# Designing a minibinder against a diguanylate cyclase

The target is a diguanylate cyclase from Pseudoalteromonas espejiana.

Target sequence: MECGDDLAIILIDIDHFKLFNDRYGHVEGDLCLYNVAQAIACTVSRTEDFVARYGGEEFVVLLPQTDKQGALFIAEHIQKAIEELQIPHADSFTGYLTLSMGINAINKDVECAQKDFIKAADSALYYSKRQGRNCLALS

Starting binder: MYRRLYLVAVDPDGRPIGVGRYLARSVDAVLEEARDEYADEPDATLVVFDDLVEPLTEEAPEGFNPVDAYLEVLLRRR

All structures and binding outcomes here are computed predictions, and none has been measured.

## The binder's first strand and second helix

How does the starting binder respond to Y6L, E54Q and L71F together? Its Tyr6 rests on target Phe50, Glu54 has no steady contact, and Leu71 nestles among target Leu62, Gln114, Phe117 and Ile118.

The variant scores below the start, which remains the current lead. No reliable binding pose emerges. Losing an aromatic partner for Phe50 or crowding the leucine's site could be responsible, but the mutations cannot be judged separately.

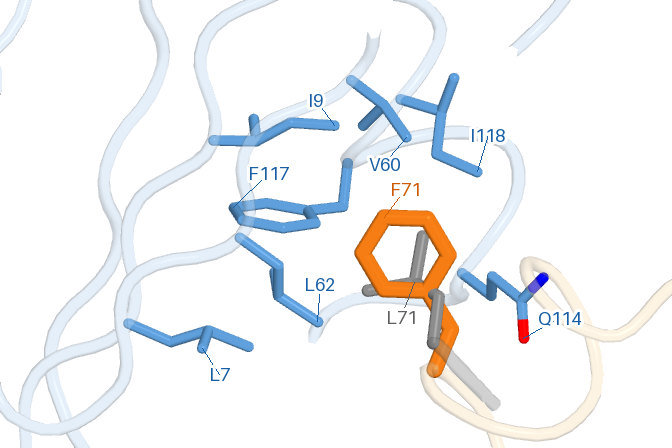
L71F is shown near target Leu62, Gln114, Phe117 and Ile118, with the old side chain gray, the new one orange and target residues blue. Dashes in these pictures mark polar contacts in a single prediction; a bond that most other predictions lack is treated as absent in the text.

What about Y6I, V67I and L75S? Besides Tyr6, these replace Val67, which touches target Phe50, Tyr54 and Val60, and Leu75, which touches target Leu7, Gln114 and Phe117.

This variant also ranks lower, and its placement on the target is uncertain. Three largely nonpolar contacts change at once, so no single culprit can be named.

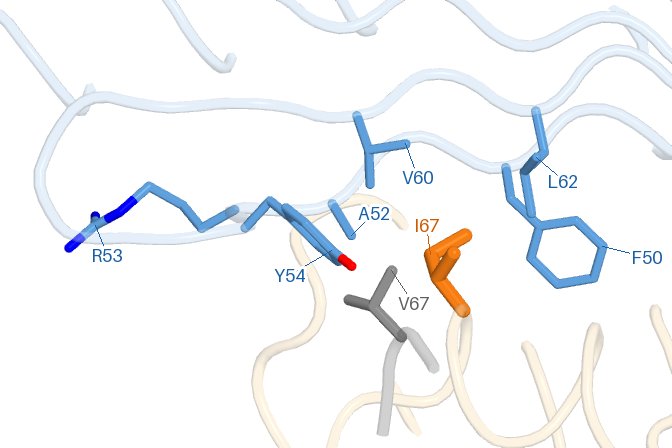
V67I is shown with target Phe50, Tyr54, Val60 and Leu62.

## The loop beside target Arg53 and its surroundings

What does D51I do? Binder Asp51 sits in a loop and forms a backbone-to-backbone hydrogen bond with target Arg53.

The variant scores far above the start and becomes the current lead. Ile51 keeps that bond and adds packing against target Ala37, Gln38 and Val51. A branched hydrocarbon probably suits this mostly nonpolar patch better than a carboxylate, which is costly to remove from water.

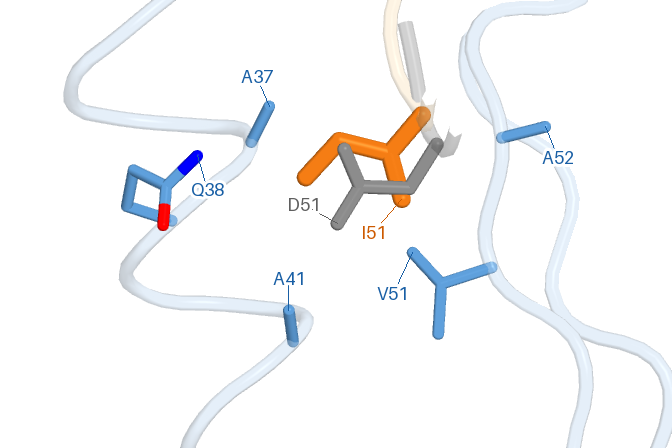
D51I is shown with target Ala37, Gln38, Ala41 and Val51.

How does L52A fare next door? In the current lead, Leu52 leans on target Tyr34.

It ranks far lower. Ala52 only grazes target Arg53, and binder Asp68 loses its hold on target Tyr54. In this version of the loop, giving up the Tyr34 contact with little in return may be the cost.

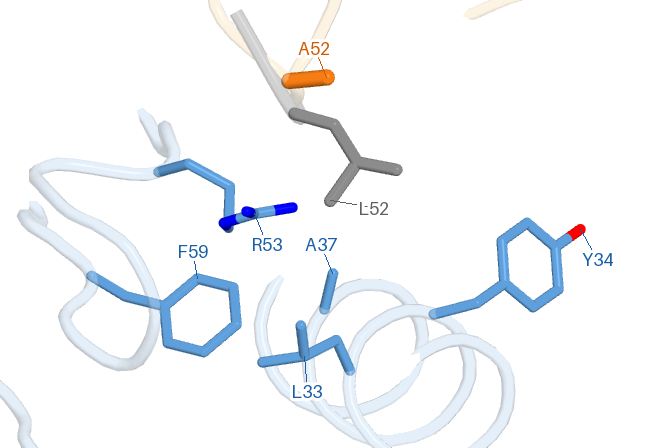
L52A is shown with target Leu33, Tyr34, Ala37 and Arg53.

What follows from combining I51T, D68W and R78F? Ile51 covers the target's Ala37 patch, and Asp68 hydrogen-bonds to target Tyr54 and, through the backbone, Gln114. Arg78 lies against target Leu7 and Ile106 and bonds to the backbone of Val110.

The combination falls far below the current lead. Thr51 no longer reaches Ala37 or Gln38. Trp68 meets target Tyr54 and Ile118, and Phe78 spreads over a broad surface, but the hydrogen bonds at both positions vanish. The added bulk apparently fails to repay the combined losses.

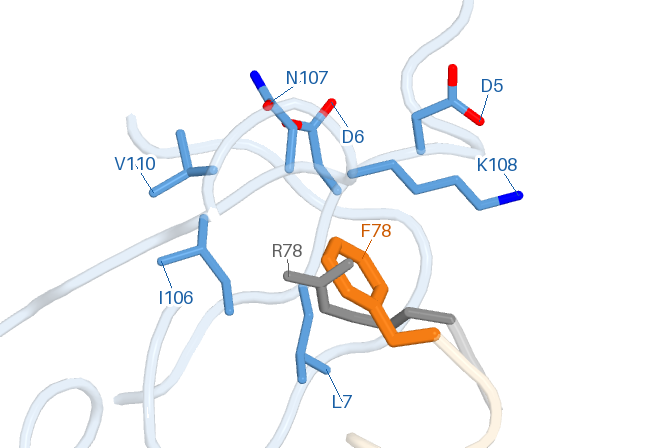
R78F is shown with target Asp5, Leu7, Ile106, Lys108 and Val110.

## Packing and charge along the helix, loop and strand

What is the effect of L75E alone? In the current lead, this helix leucine contacts target Leu7 and Gln114.

The variant scores far lower. Glu75 merely brushes target Leu7 and Cys112, while binder Asp68 and Glu72 lose hydrogen bonds to target Tyr54 and Gln114. A charge on this nonpolar face likely unsettles the helix's fit.

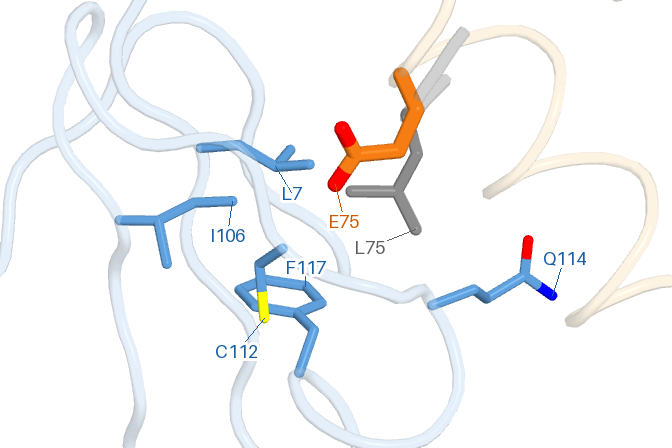
L75E is shown with target Leu7, Cys112, Gln114 and Phe117.

How does I51K compare? Ile51 touches target Ala37, Gln38 and Val51 while its backbone pairs with Arg53.

Lysine ranks far below isoleucine. The backbone bond survives, but Lys51 lies along target Gln38 and Ala41, leaving Ala37 and Val51. Together with the aspartate and threonine variants, this suggests that the site favors a compact hydrophobic side chain.

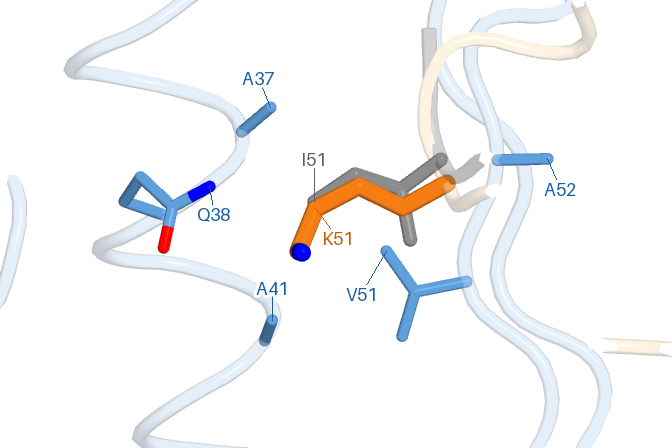
I51K is shown with target Ala37, Gln38, Ala41 and Val51.

What happens with R4F? Arg4, on the binder's first strand, now hydrogen-bonds to the backbones of target Ala41 and Val44 and also rests against Ala41.

The variant scores below the current lead. Phe4 retains the Ala41 packing, but its ring cannot donate hydrogen bonds. Target backbone carbonyls here seem to prefer a polar partner.

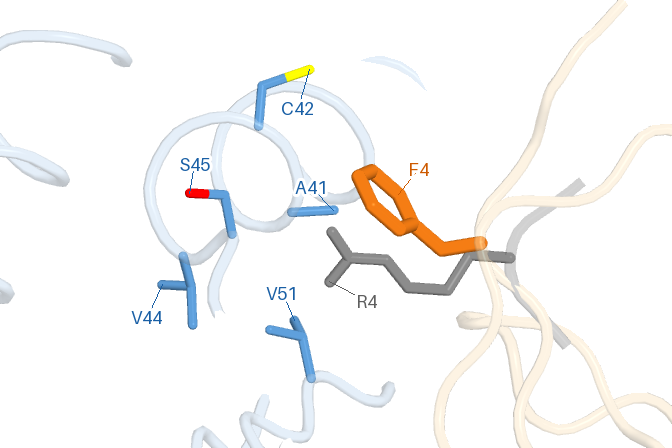
R4F is shown with target Ala41, Val44 and Ser45.

Where does L52D land? It replaces the leucine that contacts target Tyr34 with a negative charge.

It ranks about level, and the current lead stays. Asp52 forms a salt bridge with target Arg53, which may offset the lost packing as alanine could not. Binder Asp68 again lets go of target Tyr54, so that loss alone is unlikely to explain the L52A result.

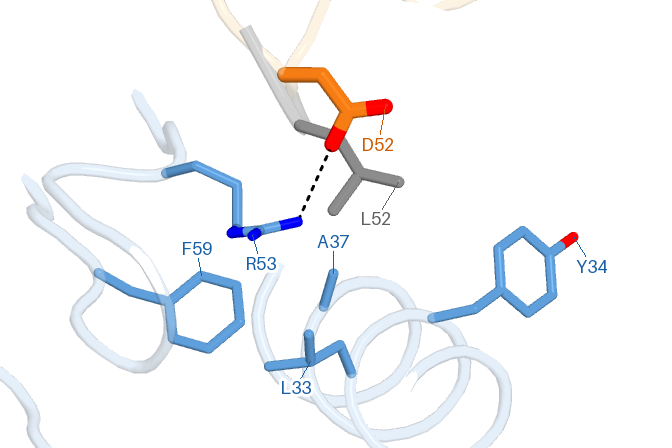
L52D is shown with target Tyr34 and Arg53.

What comes of V53A? This loop valine sits against target Ala52 and Arg53.

The variant scores above the current lead and replaces it. Ala53 makes only a glancing contact with Arg53. Elsewhere, binder Leu75 regains target Phe117, while Ile51 slips off target Val51. The contacts do not clearly explain the gain, though a smaller residue may let the binder settle more comfortably.

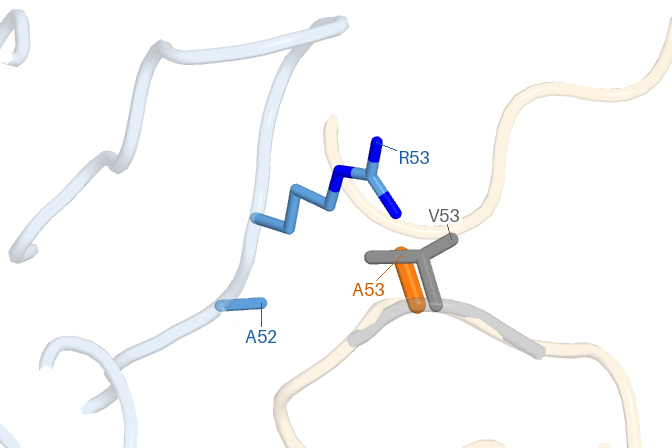
V53A is shown with target Ala52 and Arg53.

## Around target Phe50 and Thr47

How do R21M, V67K and L75H perform together? Binder Arg21 touches target Thr47, Val67 touches Phe50 and Tyr54, and Leu75 touches Leu7, Gln114 and Phe117.

The variant ranks far lower, with no dependable pose. Placing polar groups at two hydrophobic helix positions is a plausible cause, although none of these mutations is isolated.

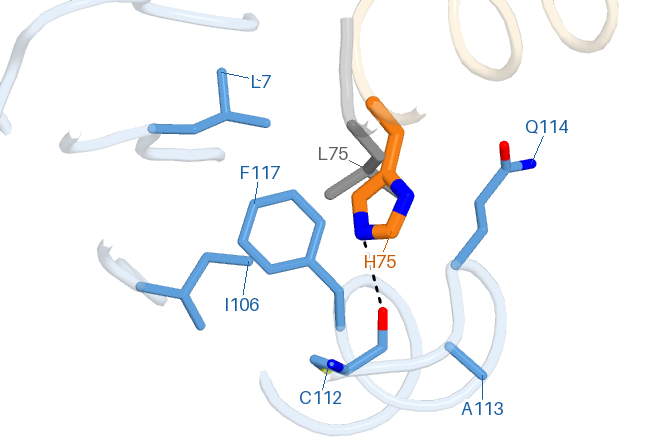
L75H is shown with target Leu7, Gln114 and Phe117.

What does Y70F change? Tyr70, on the second helix, packs against target Phe50, and the mutation removes only its hydroxyl.

The result scores below the current lead. Phe70 still meets Phe50 and no other contact changes, so the interface offers no clear explanation.

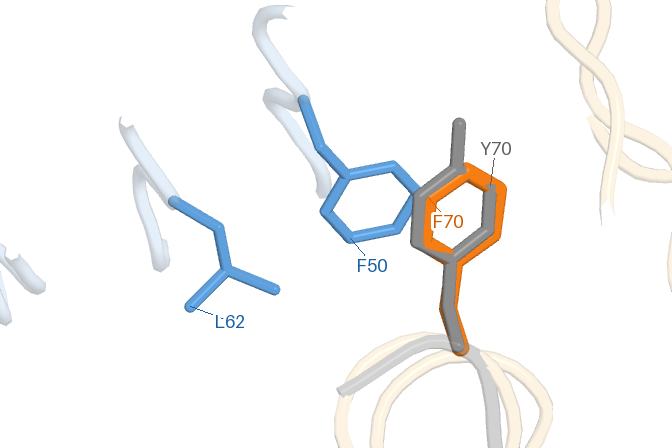
Y70F is shown with target Phe50 and Leu62.

And R21P? Arg21 extends from the binder's second strand to target Thr47.

The ranking is essentially unchanged, and the mutation is not kept. Pro21 also touches Thr47, suggesting that arginine's length and charge contribute little here.

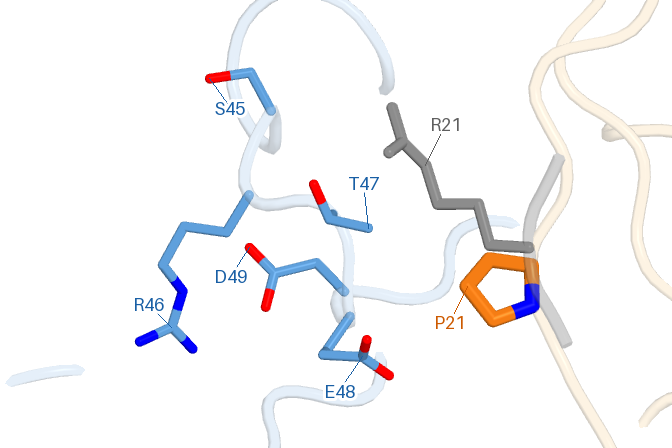
R21P is shown with target Thr47 and its neighbors Arg46 and Glu48.

## The binder's C-terminal end and its strands

How does the set E72Q, L75T and R78V fare? Glu72 makes a backbone hydrogen bond to target Gln114, and Leu75 contacts Leu7, Gln114 and Phe117. Arg78 rests on target Leu7 and Ile106 and bonds to the backbones of Asn107 and Val110.

This variant scores far below the current lead, and the binder shifts position. Gln72 touches Gln114, and Thr75 hydrogen-bonds to it and keeps Phe117, but Val78 finds no lasting partner. Neither position 75 nor 78 now holds Leu7, which may loosen this end.

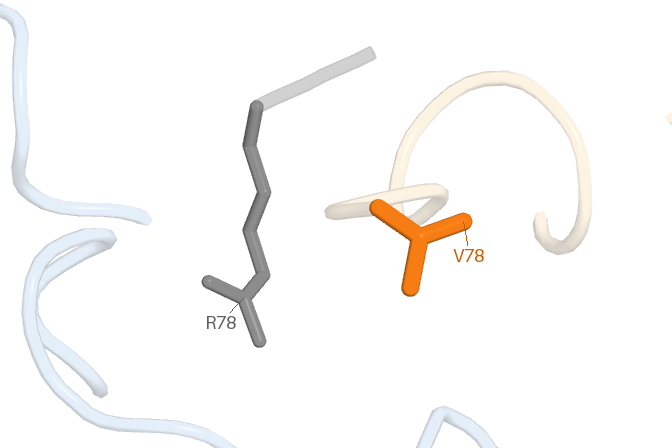
R78V is shown with the old binder laid onto the new pose and no target residue close enough to draw.

What results from Y6I, N65Q and R76V? Tyr6 packs on target Phe50 and now hydrogen-bonds to the backbone of Val51, whereas Asn65 and Arg76 have no steady target contacts.

The variant ranks far lower and cannot be placed reliably. Tyr6 is the natural suspect, since isoleucine lacks both its ring and its hydroxyl, but the other mutations could affect the binder's fold.

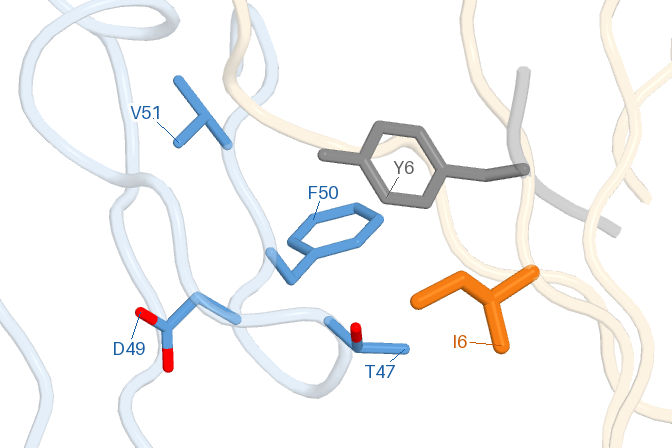
Y6I is shown with target Phe50 and Val51, with the variant laid onto the earlier design's pose.

How does R76P do alone? Arg76 lies near the end of the second helix without a steady target partner.

It scores far below the current lead. Pro76 touches target Lys108, but binder Arg78 loses its packing on Leu7 and Ile106. Proline lacks the backbone NH that a helix uses and probably distorts this last turn.

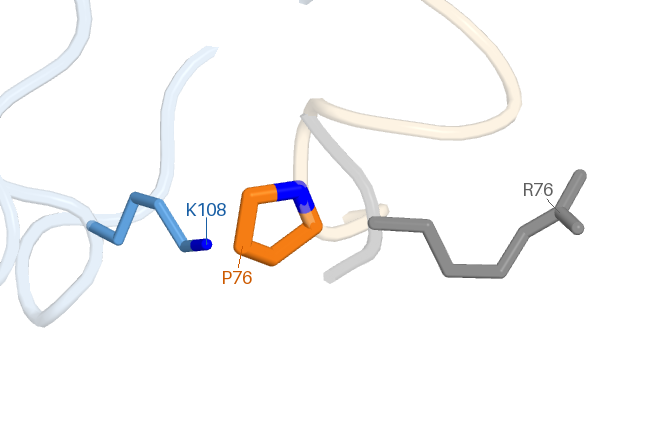
R76P is shown with target Lys108.

What about V19A? Val19, on the second strand, has no regular contact with the target.

The two designs rank about the same, so Val19 stays. Ala19 makes no contact either, and a new bond from binder Arg21 to the backbone of target Thr47 brings no evident benefit.

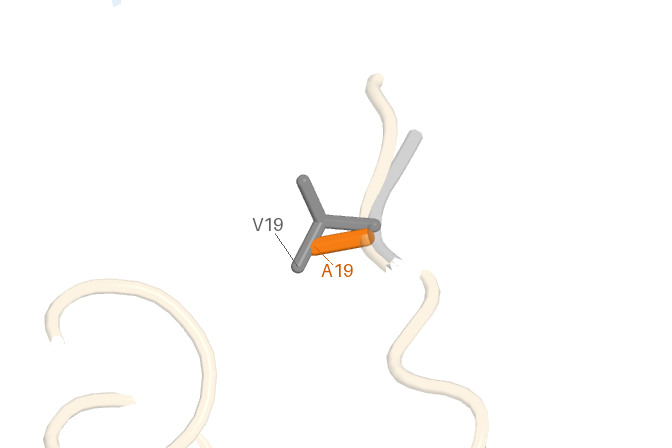
V19A is shown with no target residue close enough to draw.

How do R21Q, L52A and R77T work in combination? Arg21 touches target Thr47. Leu52 now only skims target Leu33, Tyr34, Ala37 and Arg53, and Arg77 grazes target Glu2.

The variant ranks higher and becomes the current lead. Gln21 hydrogen-bonds to the backbones of target Glu48 and Asp49, Ala52 brushes Arg53, and Thr77 has no steady contact. Binder Ile51 also recovers target Val51. The new bonds may help, but no mutation can take sole credit. L52A may be tolerated this time because the leucine had already lost its firm contact with Tyr34.

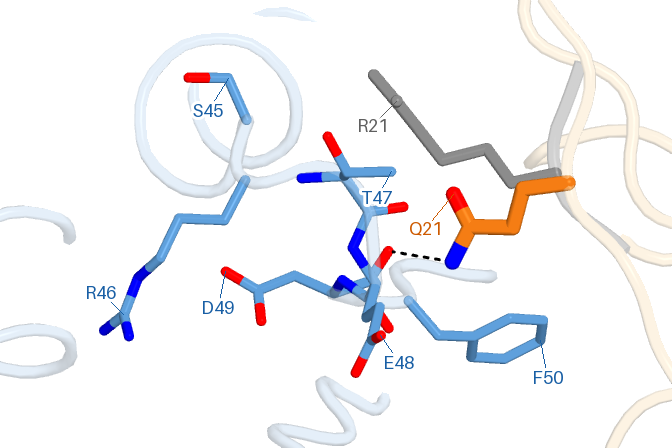
R21Q is shown with target Thr47, Glu48 and Asp49.

## The whole interface

That variant is the best overall. It carries R21Q, D51I, L52A, V53A and R77T, scores far above the start, and has a confidently predicted interface.

Final binder: MYRRLYLVAVDPDGRPIGVGQYLARSVDAVLEEARDEYADEPDATLVVFDIAAEPLTEEAPEGFNPVDAYLEVLLRTR

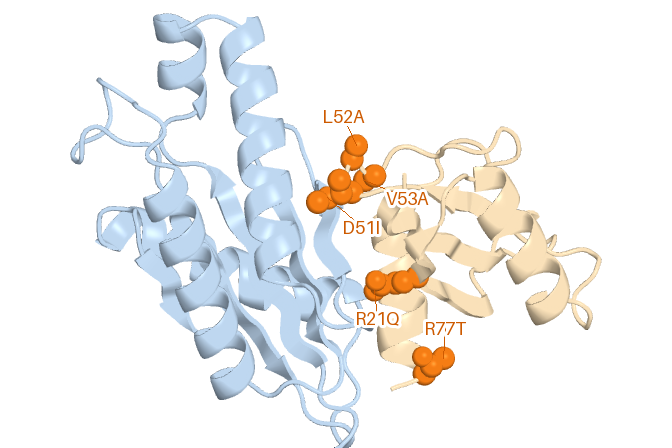
The final complex is shown with the target pale blue, the binder pale orange and the side chains that differ from the start as orange spheres.

The predictions favor a hydrophobic center with hydrogen bonds around it. Binder Tyr6, Phe49, Val67 and Tyr70 surround target Phe50, with tyrosine preferred over phenylalanine at 70. Leu71, Leu74 and Leu75 cover the target surface formed by Leu7, Leu62, Phe117 and Ile118. In the loop, position 51 does best with a branched nonpolar side chain against target Ala37 and Val51, while its backbone pairs with Arg53. Position 53 favors a small residue, and the choice at 52 depends on context.

At the edges, the modelled interface uses Gln21 and Arg78 to bond to target backbone, and Asp68 to bond to target Tyr54. Arginine is also favored over phenylalanine at position 4.

The predictions argue against charge at 51 or 75 and proline at 76. Replacing Tyr6, Val67, Leu71 or Arg78 also looks risky, though those positions were changed only alongside others.